User: The target is the PTS sugar transporter subunit IIBC from Eubacteriales.

Target sequence: MNNIVVICEDINCGNKLQESAKEFNYNIEFEIQNEDTIINEISEKDIKDASAVLFVINKGIEEVNEIERFIDVEYYEVEPCIALENPKQVISEIIADLN

Starting nanobody: QVQLVESGGGLVQAGGSLRLSCAASGRTDNIYIMGWYRQAPGKQRELVAAIFSNGTTVYGDFVKGRFTISRGNAKNTVYLQMNSLSVEDTAVYYCAARVRTISESPYVVSFRNDYWGQGTQVTVSS

This is the structural model for those sequences.
């Protein structure tokens, strides 16, 4: 319904986006990927139920671990430094595109 | 605008092979991913294979090495080589192109399956 799933490399990005999304009445669940490690792995069901998926990564989405979970959903990409500095703008751009 | 045209479907016996083709035309410079989806009667559409602009490939779990996606010399054509077909592979196969959304948004890039072909029927008989 009003959920965004976030895949990030840094917990600080996830936290800032989660906090900012509350002002827009959106919930964020986020997963952290570091090399071959996935922390707080988000289920395929939750991904399919989400309004959008946002990748906060410096590499291309094709290098995200287990990318096949996401290929069928609408997804977005932003650089981590941009998300850290402009979390509200990132969320507002996604919401505007969805609507 | 992007137009996608599939070809290569048909009737084949179990264990057999087919090669599907998809040609993209129009504004193809923003295509980031091309791929194949399938839909069997009464089922949801599912990913078969996708290829990113950099050549990276992704396959649905059911493929397990039986199918291979590739890109032609012109780069606006993709192929799906389907081997060891079984009756469970019977479906309409759709070509899809996912583009980067050109927007006024300065920070966020979106990726959507914006364009679909009309589909080509693959029927596998036992």
């Amino acid at each position: 319904m009003n959920n965004i799933v976030v895949i990030c490399e840094d917990i600080n990005c996830g936290n800032k986006l989660q906090e900012s999304a509350k002002e827009f009445n959106y919930n964020i669940e986020f997963e952290i990927q570091n090399e071959d490690t996935i922390i707080n792995e988000i289920s395929e069901k939750d991904i399919k139920d989400a309004s959008a998926v946002l990748f906060v990564i410096n590499k291309g989405i094709e290098e995200v671990n287990e990318i096949e979970r996401f290929i069928d959903v609408e997804y977005y990409e932003v650089e981590p430094c941009i998300a850290l500095e402009n979390p509200k703008q990132v969320i507002s751009e996604i919401i505007a595109d969805l609507n | 605008q992007v137009q996608l045209v599939e070809s290569g479907g048909g009737l084949v016996q179990a264990g057999g092979s087919l090669r599907l083709s998809c040609a993209a035309s129009g504004r193809t410079d923003n295509i980031y991913i091309m791929g194949w989806y399938r839909q069997a009667p009464g089922k949801q559409r599912e990913l078969v294979a996708a290829i990113f602009s950099n050549g990276t490939t992704v396959y649905g779990d059911f493929v397990k090495g039986r199918f291979t996606i590739s890109r032609g010399n012109a780069k606006n054509t993709v192929y799906l080589q389907m081997n060891s077909l079984s009756v469970e592979d019977t479906a309409v196969y759709y070509c899809a192109a996912r583009v980067r959304t050109i927007s006024e948004s300065p920070y966020v890039v979106s990726f959507r399956n914006d364009y679909w072909g009309q589909g080509t029927q693959v029927t596998v008989s036992s």

Reply: All structures here, and every verdict on whether an edit helps, harms or preserves binding, are computed rather than measured.

User: Numbering each chain sequentially, the first round makes Tyr107Arg and Val108Ile in the binder's CDR3. What happens?

Reply: Tyr107 lies against the target's Ile82, Asn86, Gln89 and Glu93, and Val108 against its Tyr76, Val78, Val90, Glu93 and Ile94. Both hydrogen-bond to Glu93 through their backbones. The pair is predicted to improve binding, and this variant becomes the working design. Arg107 only grazes the target, while Ile108 rests on target Tyr76, Val90 and Glu93. Nearby, binder Pro106 gains contact with target Ile82 and Gln89, and binder Ser105 bonds to Gln89. The loop may sit better overall, but this round cannot separate the edits.

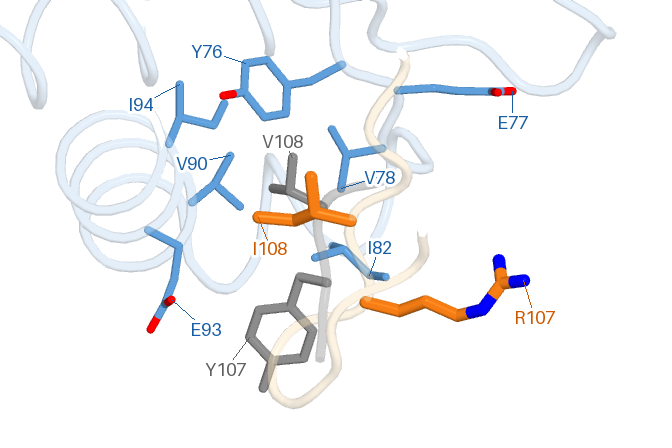
Tyr107Arg and Val108Ile, with old side chains in gray, new ones in orange, and target residues including Tyr76, Ile82, Val90 and Glu93 in blue. Throughout, dashed lines are the polar contacts of just the one model drawn; only those that persist from model to model count as bonds in the text.

User: What about Ile108Val alone, keeping Arg107?

Reply: Ile108 touches the target's Tyr76, Val90 and Glu93. With valine, the modelled interaction gets weaker, so isoleucine stays. Val108 keeps Tyr76 and Val90 but no longer reaches Glu93, suggesting that isoleucine's extra carbon helps fill the space between the target's strand and helix.

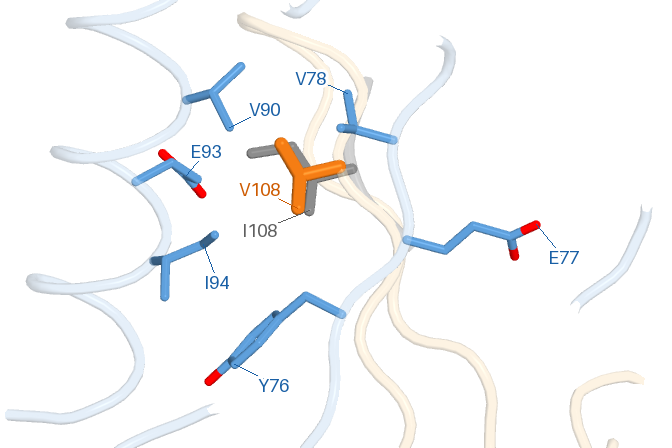
Ile108Val beside target Tyr76, Val90 and Glu93.

User: How does Asn54Arg in CDR2 fare?

Reply: Asn54 touches and hydrogen-bonds to target Glu62. The variant is predicted to bind better, and Arg54 is carried forward. It still lies against Glu62 and adds a salt bridge to target Glu63, although binder Arg98 loses a bond to the backbone of target Ile71. A long, positive side chain probably suits these neighboring acidic residues.

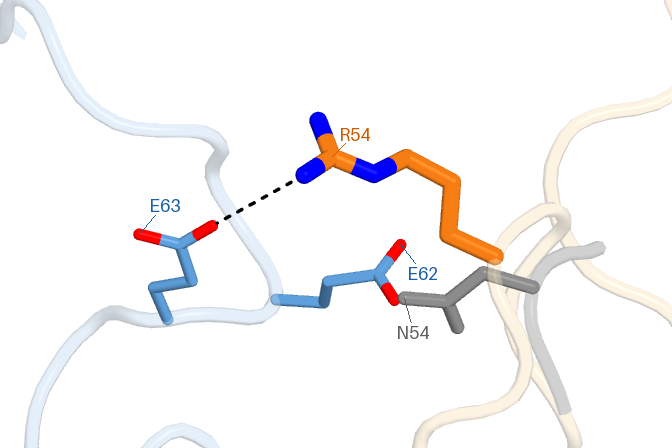
Asn54Arg with target Glu62 and Glu63.

User: Suppose Arg54Asn is combined with Ile108Tyr?

Reply: Arg54 engages the target's Glu62 and Glu63, and Ile108 its Tyr76, Val90 and Glu93. This combination ranks far lower than the working design. The pose shifts: Asn54 bonds to the Glu62 backbone but lacks the salt bridge, and Tyr108 lies instead on target Ile82, Asn86 and Gln89. The ring may be too bulky for isoleucine's place, though giving up arginine probably contributes too.

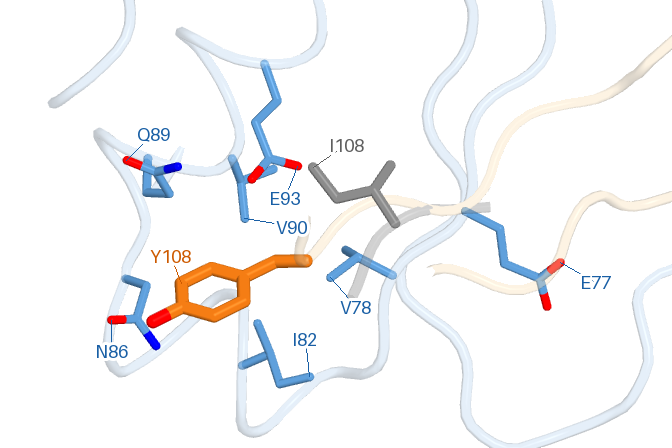
Ile108Tyr among target Ile82, Asn86, Gln89 and Glu93.

User: What do Ser110Arg and Arg112Gln do in CDR3?

Reply: Ser110 touches target Tyr76. Arg112 forms salt bridges with the target's Glu74 and Asp97, hydrogen-bonds to its Tyr76 and Asp97 backbone, and reaches its Leu98. The calculation strongly disfavors the pair. Arg110 picks up a salt bridge to Asp97, but Gln112 merely rests against Glu74. Moving the charge along the loop apparently cannot replace the network around Arg112.

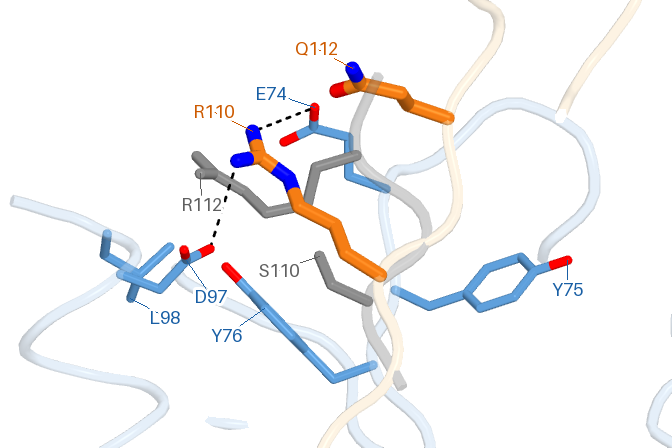
Ser110Arg and Arg112Gln with target Glu74, Tyr76, Asp97 and Leu98.

User: And Tyr32His with Ile33Leu, in CDR1?

Reply: In the working design, Tyr32 only brushes target Ile61 and Glu62, while Ile33 contacts target Ile71. The modelled interaction gets stronger, and both edits are kept. His32 settles against the target's Ile61 and Tyr75 and hydrogen-bonds to the latter, while Leu33 retains Ile71. The smaller polar ring plausibly fits better, although a contribution from leucine cannot be excluded.

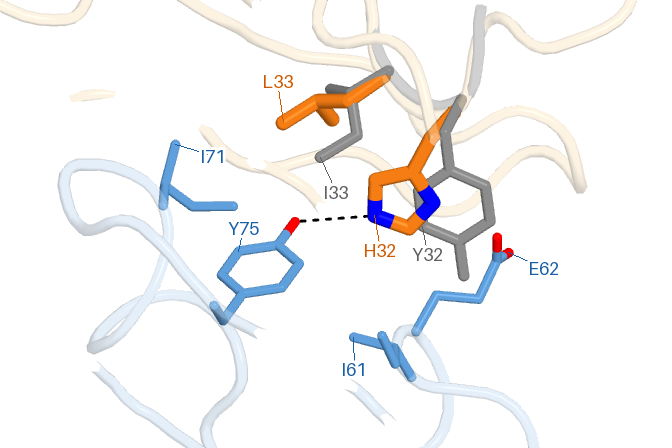
Tyr32His and Ile33Leu near target Ile61, Glu62, Ile71 and Tyr75.

User: The next round pairs Leu33Tyr with Val109Leu in CDR3. What is the result?

Reply: Leu33 sits on target Ile71, and Val109 pairs backbone to backbone with target Glu77. The variant is predicted to bind far worse. In a shifted pose, Tyr33 adds a bond to the Ile71 backbone, while Leu109 leaves Glu77 for the target patch around Tyr76 and Val90 that binder Ile108 occupied. Disturbed strand pairing is a likely cost, but either edit could cause it.

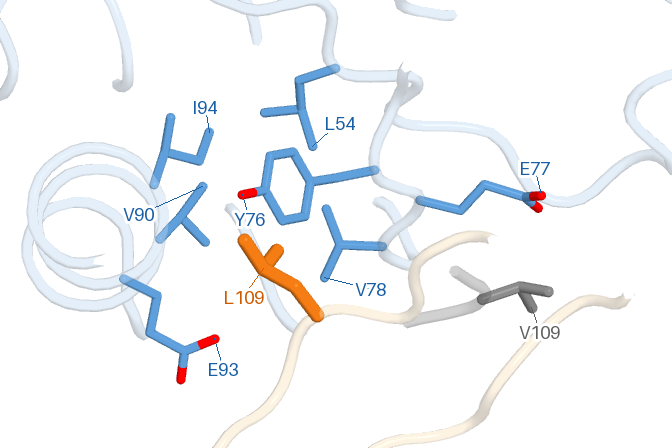
Val109Leu, with the old binder laid onto the new pose, near target Tyr76, Glu77, Val90 and Glu93.

User: How does Arg54Tyr compare?

Reply: Arg54 contacts target Glu62, also through a backbone hydrogen bond, and pairs with target Glu63. Tyrosine ranks lower. It touches Glu62 but cannot form the salt bridge, and binder Phe52 and Thr56 lose interactions with Glu62. Together with the asparagine result, this suggests that positive charge matters here more than size alone.

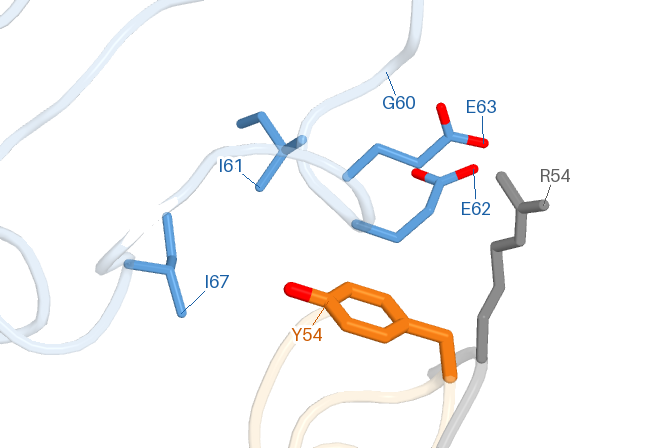
Arg54Tyr beside target Ile61, Glu62, Glu63 and Ile67.

User: What follows from His32Glu?

Reply: His32 rests on the target's Ile61 and Tyr75, with a hydrogen bond to the tyrosine. The edit is predicted to impair binding severely. Glu32 loses that bond and hardly reaches either residue. It removes the ring's contact surface and brings negative charge toward an already acidic region, and both effects probably count against it.

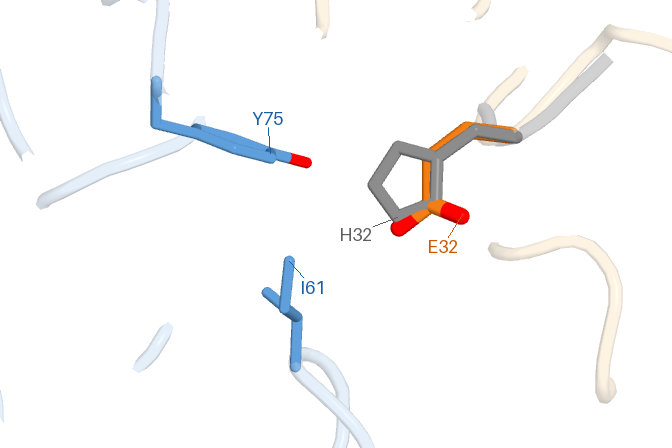
His32Glu with target Ile61 and Tyr75.

User: What about Ile108Thr and Phe111Val together?

Reply: Ile108 occupies the target patch of Tyr76, Val90 and Glu93. Phe111 contacts the target's Ile61, Tyr75 and Tyr76 and pairs with the Tyr75 backbone. The modelled interaction gets much weaker. The binder shifts, with Thr108 moving to target Ile82 and Gln89 and bonding to Glu93, while Val111 keeps only Tyr76. Both edits remove hydrophobic surface, which the new polar contacts seem unable to offset.

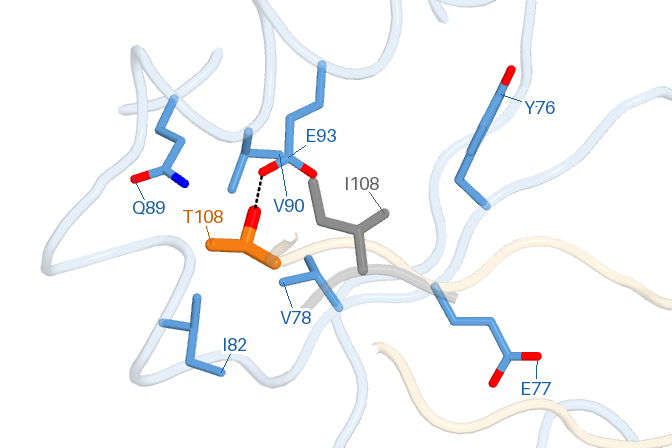
Ile108Thr among target Tyr76, Ile82, Gln89, Val90 and Glu93.

User: Back in CDR2, how does Thr56Lys do?

Reply: Thr56 lies against target Glu62 and hydrogen-bonds to it through both backbone and side chain. Predicted binding is about unchanged, so the working design keeps threonine. Lys56 preserves the contact and backbone bond but forms no salt bridge. The threonine hydroxyl seems dispensable, and a positive charge near an acid is no automatic gain.

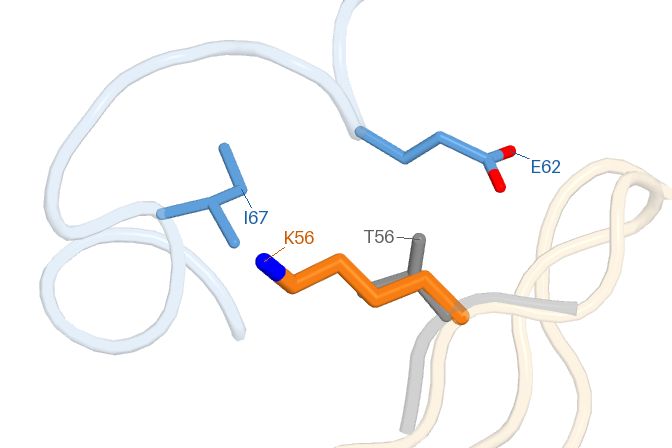
Thr56Lys near target Glu62 and Ile67.

User: And His32Thr with Val109Lys?

Reply: His32 engages target Ile61 and Tyr75, while Val109 makes its backbone bond with target Glu77. This variant ranks far lower. Thr32 has no lasting contact, and Lys109 keeps the backbone bond without gaining a salt bridge. Binder Pro106 and Ile108 also lose contacts. Losing histidine is a plausible cause, given His32Glu, but lysine may share the responsibility.

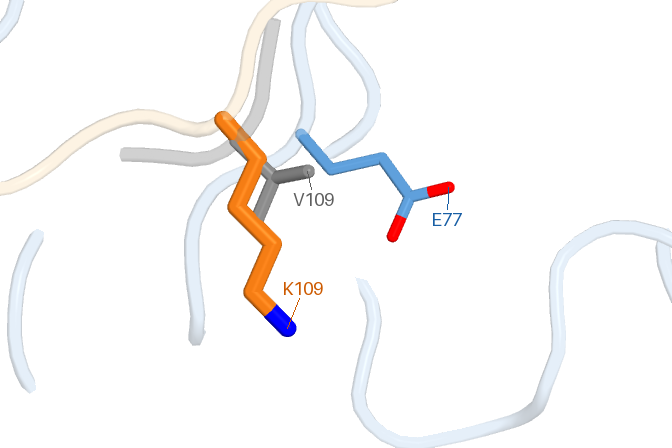
Val109Lys beside target Glu77.

User: What happens with Thr101Arg and Pro106Gly in CDR3?

Reply: Thr101 makes no consistent contact, and Pro106 leans on the target's Ile82 and Gln89. The variant ranks about level with the working design, and neither edit is kept. Arg101 just skims target Asp97 and Gly106 loses the proline's contacts, but binder Arg107 now covers Ile82 and Gln89. That exchange may compensate.

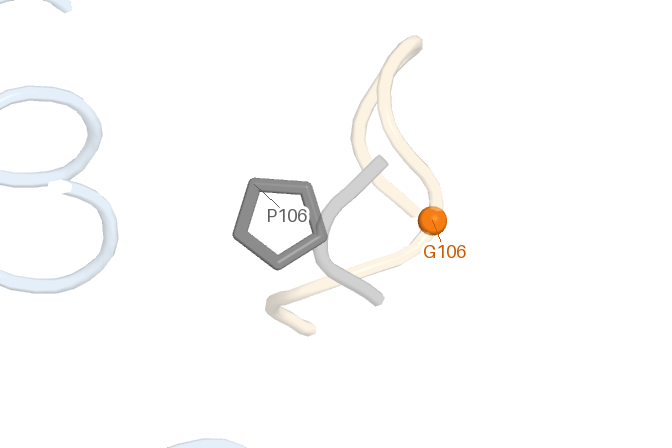
Pro106Gly, with the old binder laid onto the new pose and no target residue close enough to draw.

User: How do Phe52Lys in CDR2 and Arg107Met fare?

Reply: Phe52 sits against the target's Glu62, Ile67 and Ile71, whereas Arg107 only grazes its Val78 and Ile82. The pair is heavily disfavored by the calculation. The binder cannot be placed reliably, so no new contacts can explain the result. Putting a charge beside the target's isoleucines could be costly, but that is conjecture.

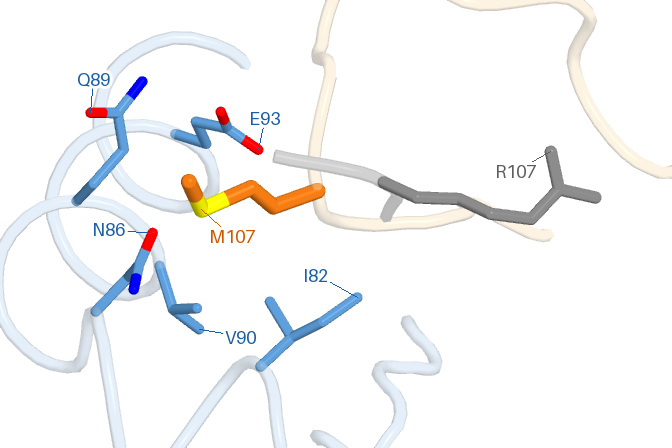
Arg107Met with target Ile82, Asn86, Gln89 and Glu93.

User: What if the edits are Phe52Tyr and Gly55His?

Reply: Phe52 spans target Glu62, Ile67 and Ile71, and Gly55 lies at the fringe of Glu62. The modelled interaction stays about as strong, leaving the working design as it is. Tyr52 retains only Glu62, and His55 remains marginal. Keeping an aromatic ring may suffice, though the contacts do not explain why losing the isoleucines costs so little.

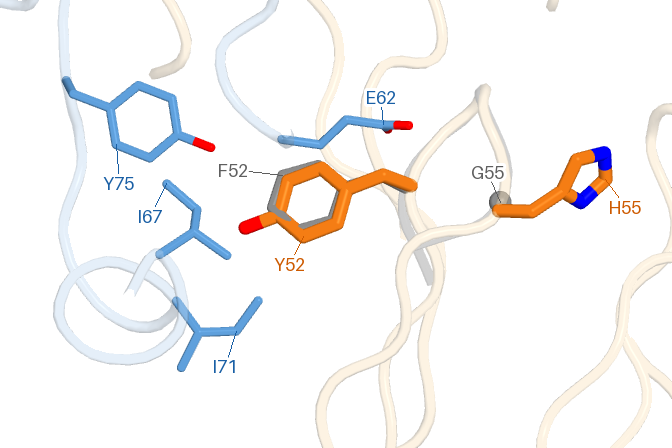
Phe52Tyr and Gly55His near target Glu62, Ile67 and Ile71.

User: What comes of Arg98Trp with Ser105Thr, both in CDR3?

Reply: Arg98 lies along target Tyr75 and bonds to the backbone of target Val73. The Ser105 backbone bonds to target Gln89. The variant is predicted to bind much worse. Trp98 instead contacts the target's Asp72, Val73 and Glu74 and bonds to its Ile71 backbone, while Thr105 loses Gln89. Binder Arg112 also loses part of its network. A bulky neutral ring may suit this acidic stretch poorly, but neither edit is tested alone.

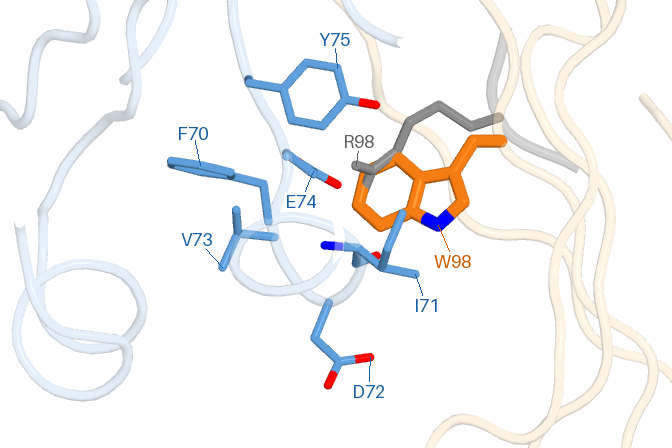
Arg98Trp beside target Ile71, Asp72, Val73, Glu74 and Tyr75.

User: And Gly55Ala by itself?

Reply: Gly55 makes only glancing contact with target Glu62. The calculation has no real preference, so glycine stays. Ala55 is equally peripheral, as histidine was, which suggests that this position has room to spare and contributes little.

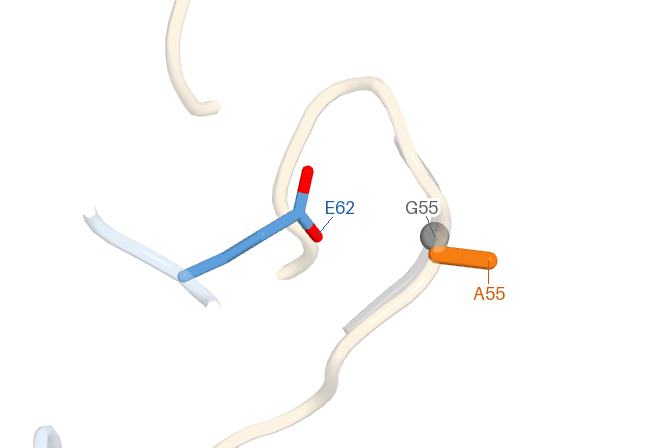
Gly55Ala next to target Glu62.

User: Which design ranks highest overall?

Reply: It is the working design carrying Tyr32His, Ile33Leu, Asn54Arg, Tyr107Arg and Val108Ile. It is predicted to bind far better than the starting nanobody, and its interface is modelled with confidence.

Its sequence: QVQLVESGGGLVQAGGSLRLSCAASGRTDNIHLMGWYRQAPGKQRELVAAIFSRGTTVYGDFVKGRFTISRGNAKNTVYLQMNSLSVEDTAVYYCAARVRTISESPRIVSFRNDYWGQGTQVTVSS

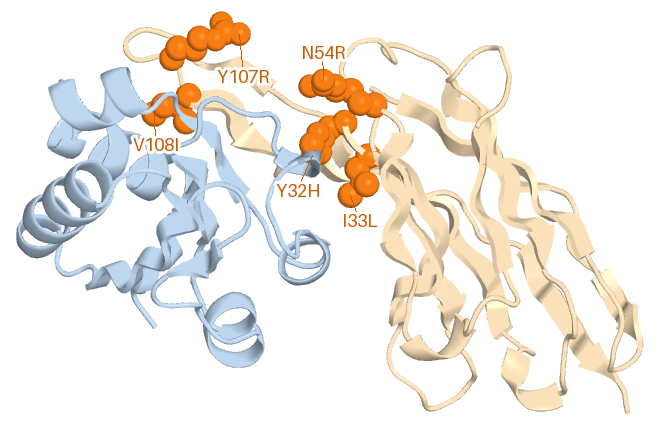
The whole final complex, with the target in pale blue, the binder in pale orange and side chains that differ from the start as orange spheres.

User: So what does this target want from a binder?

Reply: The predictions favor a CDR3 that runs along the target's strand, with the backbones of binder Val109 and Phe111 paired to target Glu77 and Tyr75. Hydrophobic side chains flank that pairing: isoleucine at binder position 108, where it outranks valine, and phenylalanine at 111.

They also favor positive charge where it actually reaches an acidic partner, as binder Arg54 does with target Glu63, and binder Arg112 with target Glu74 and Asp97. Around target Tyr75, the preferred binder has a compact, hydrogen-bonding histidine at 32 and arginine at 98, while its Leu33 and aromatic Phe52 cover target Ile71. Binder positions 55, 56, 101 and 106 tolerate the edits tried, without predicted gain.

Single edits argue against an acid at binder position 32 and against losing the charge at 54. With less certainty, because the edits come in pairs, the predictions also discourage tyrosine at 33 or 108, smaller side chains at 108 and 111 together, lysine at 52, and replacing the arginines at 98 or 112.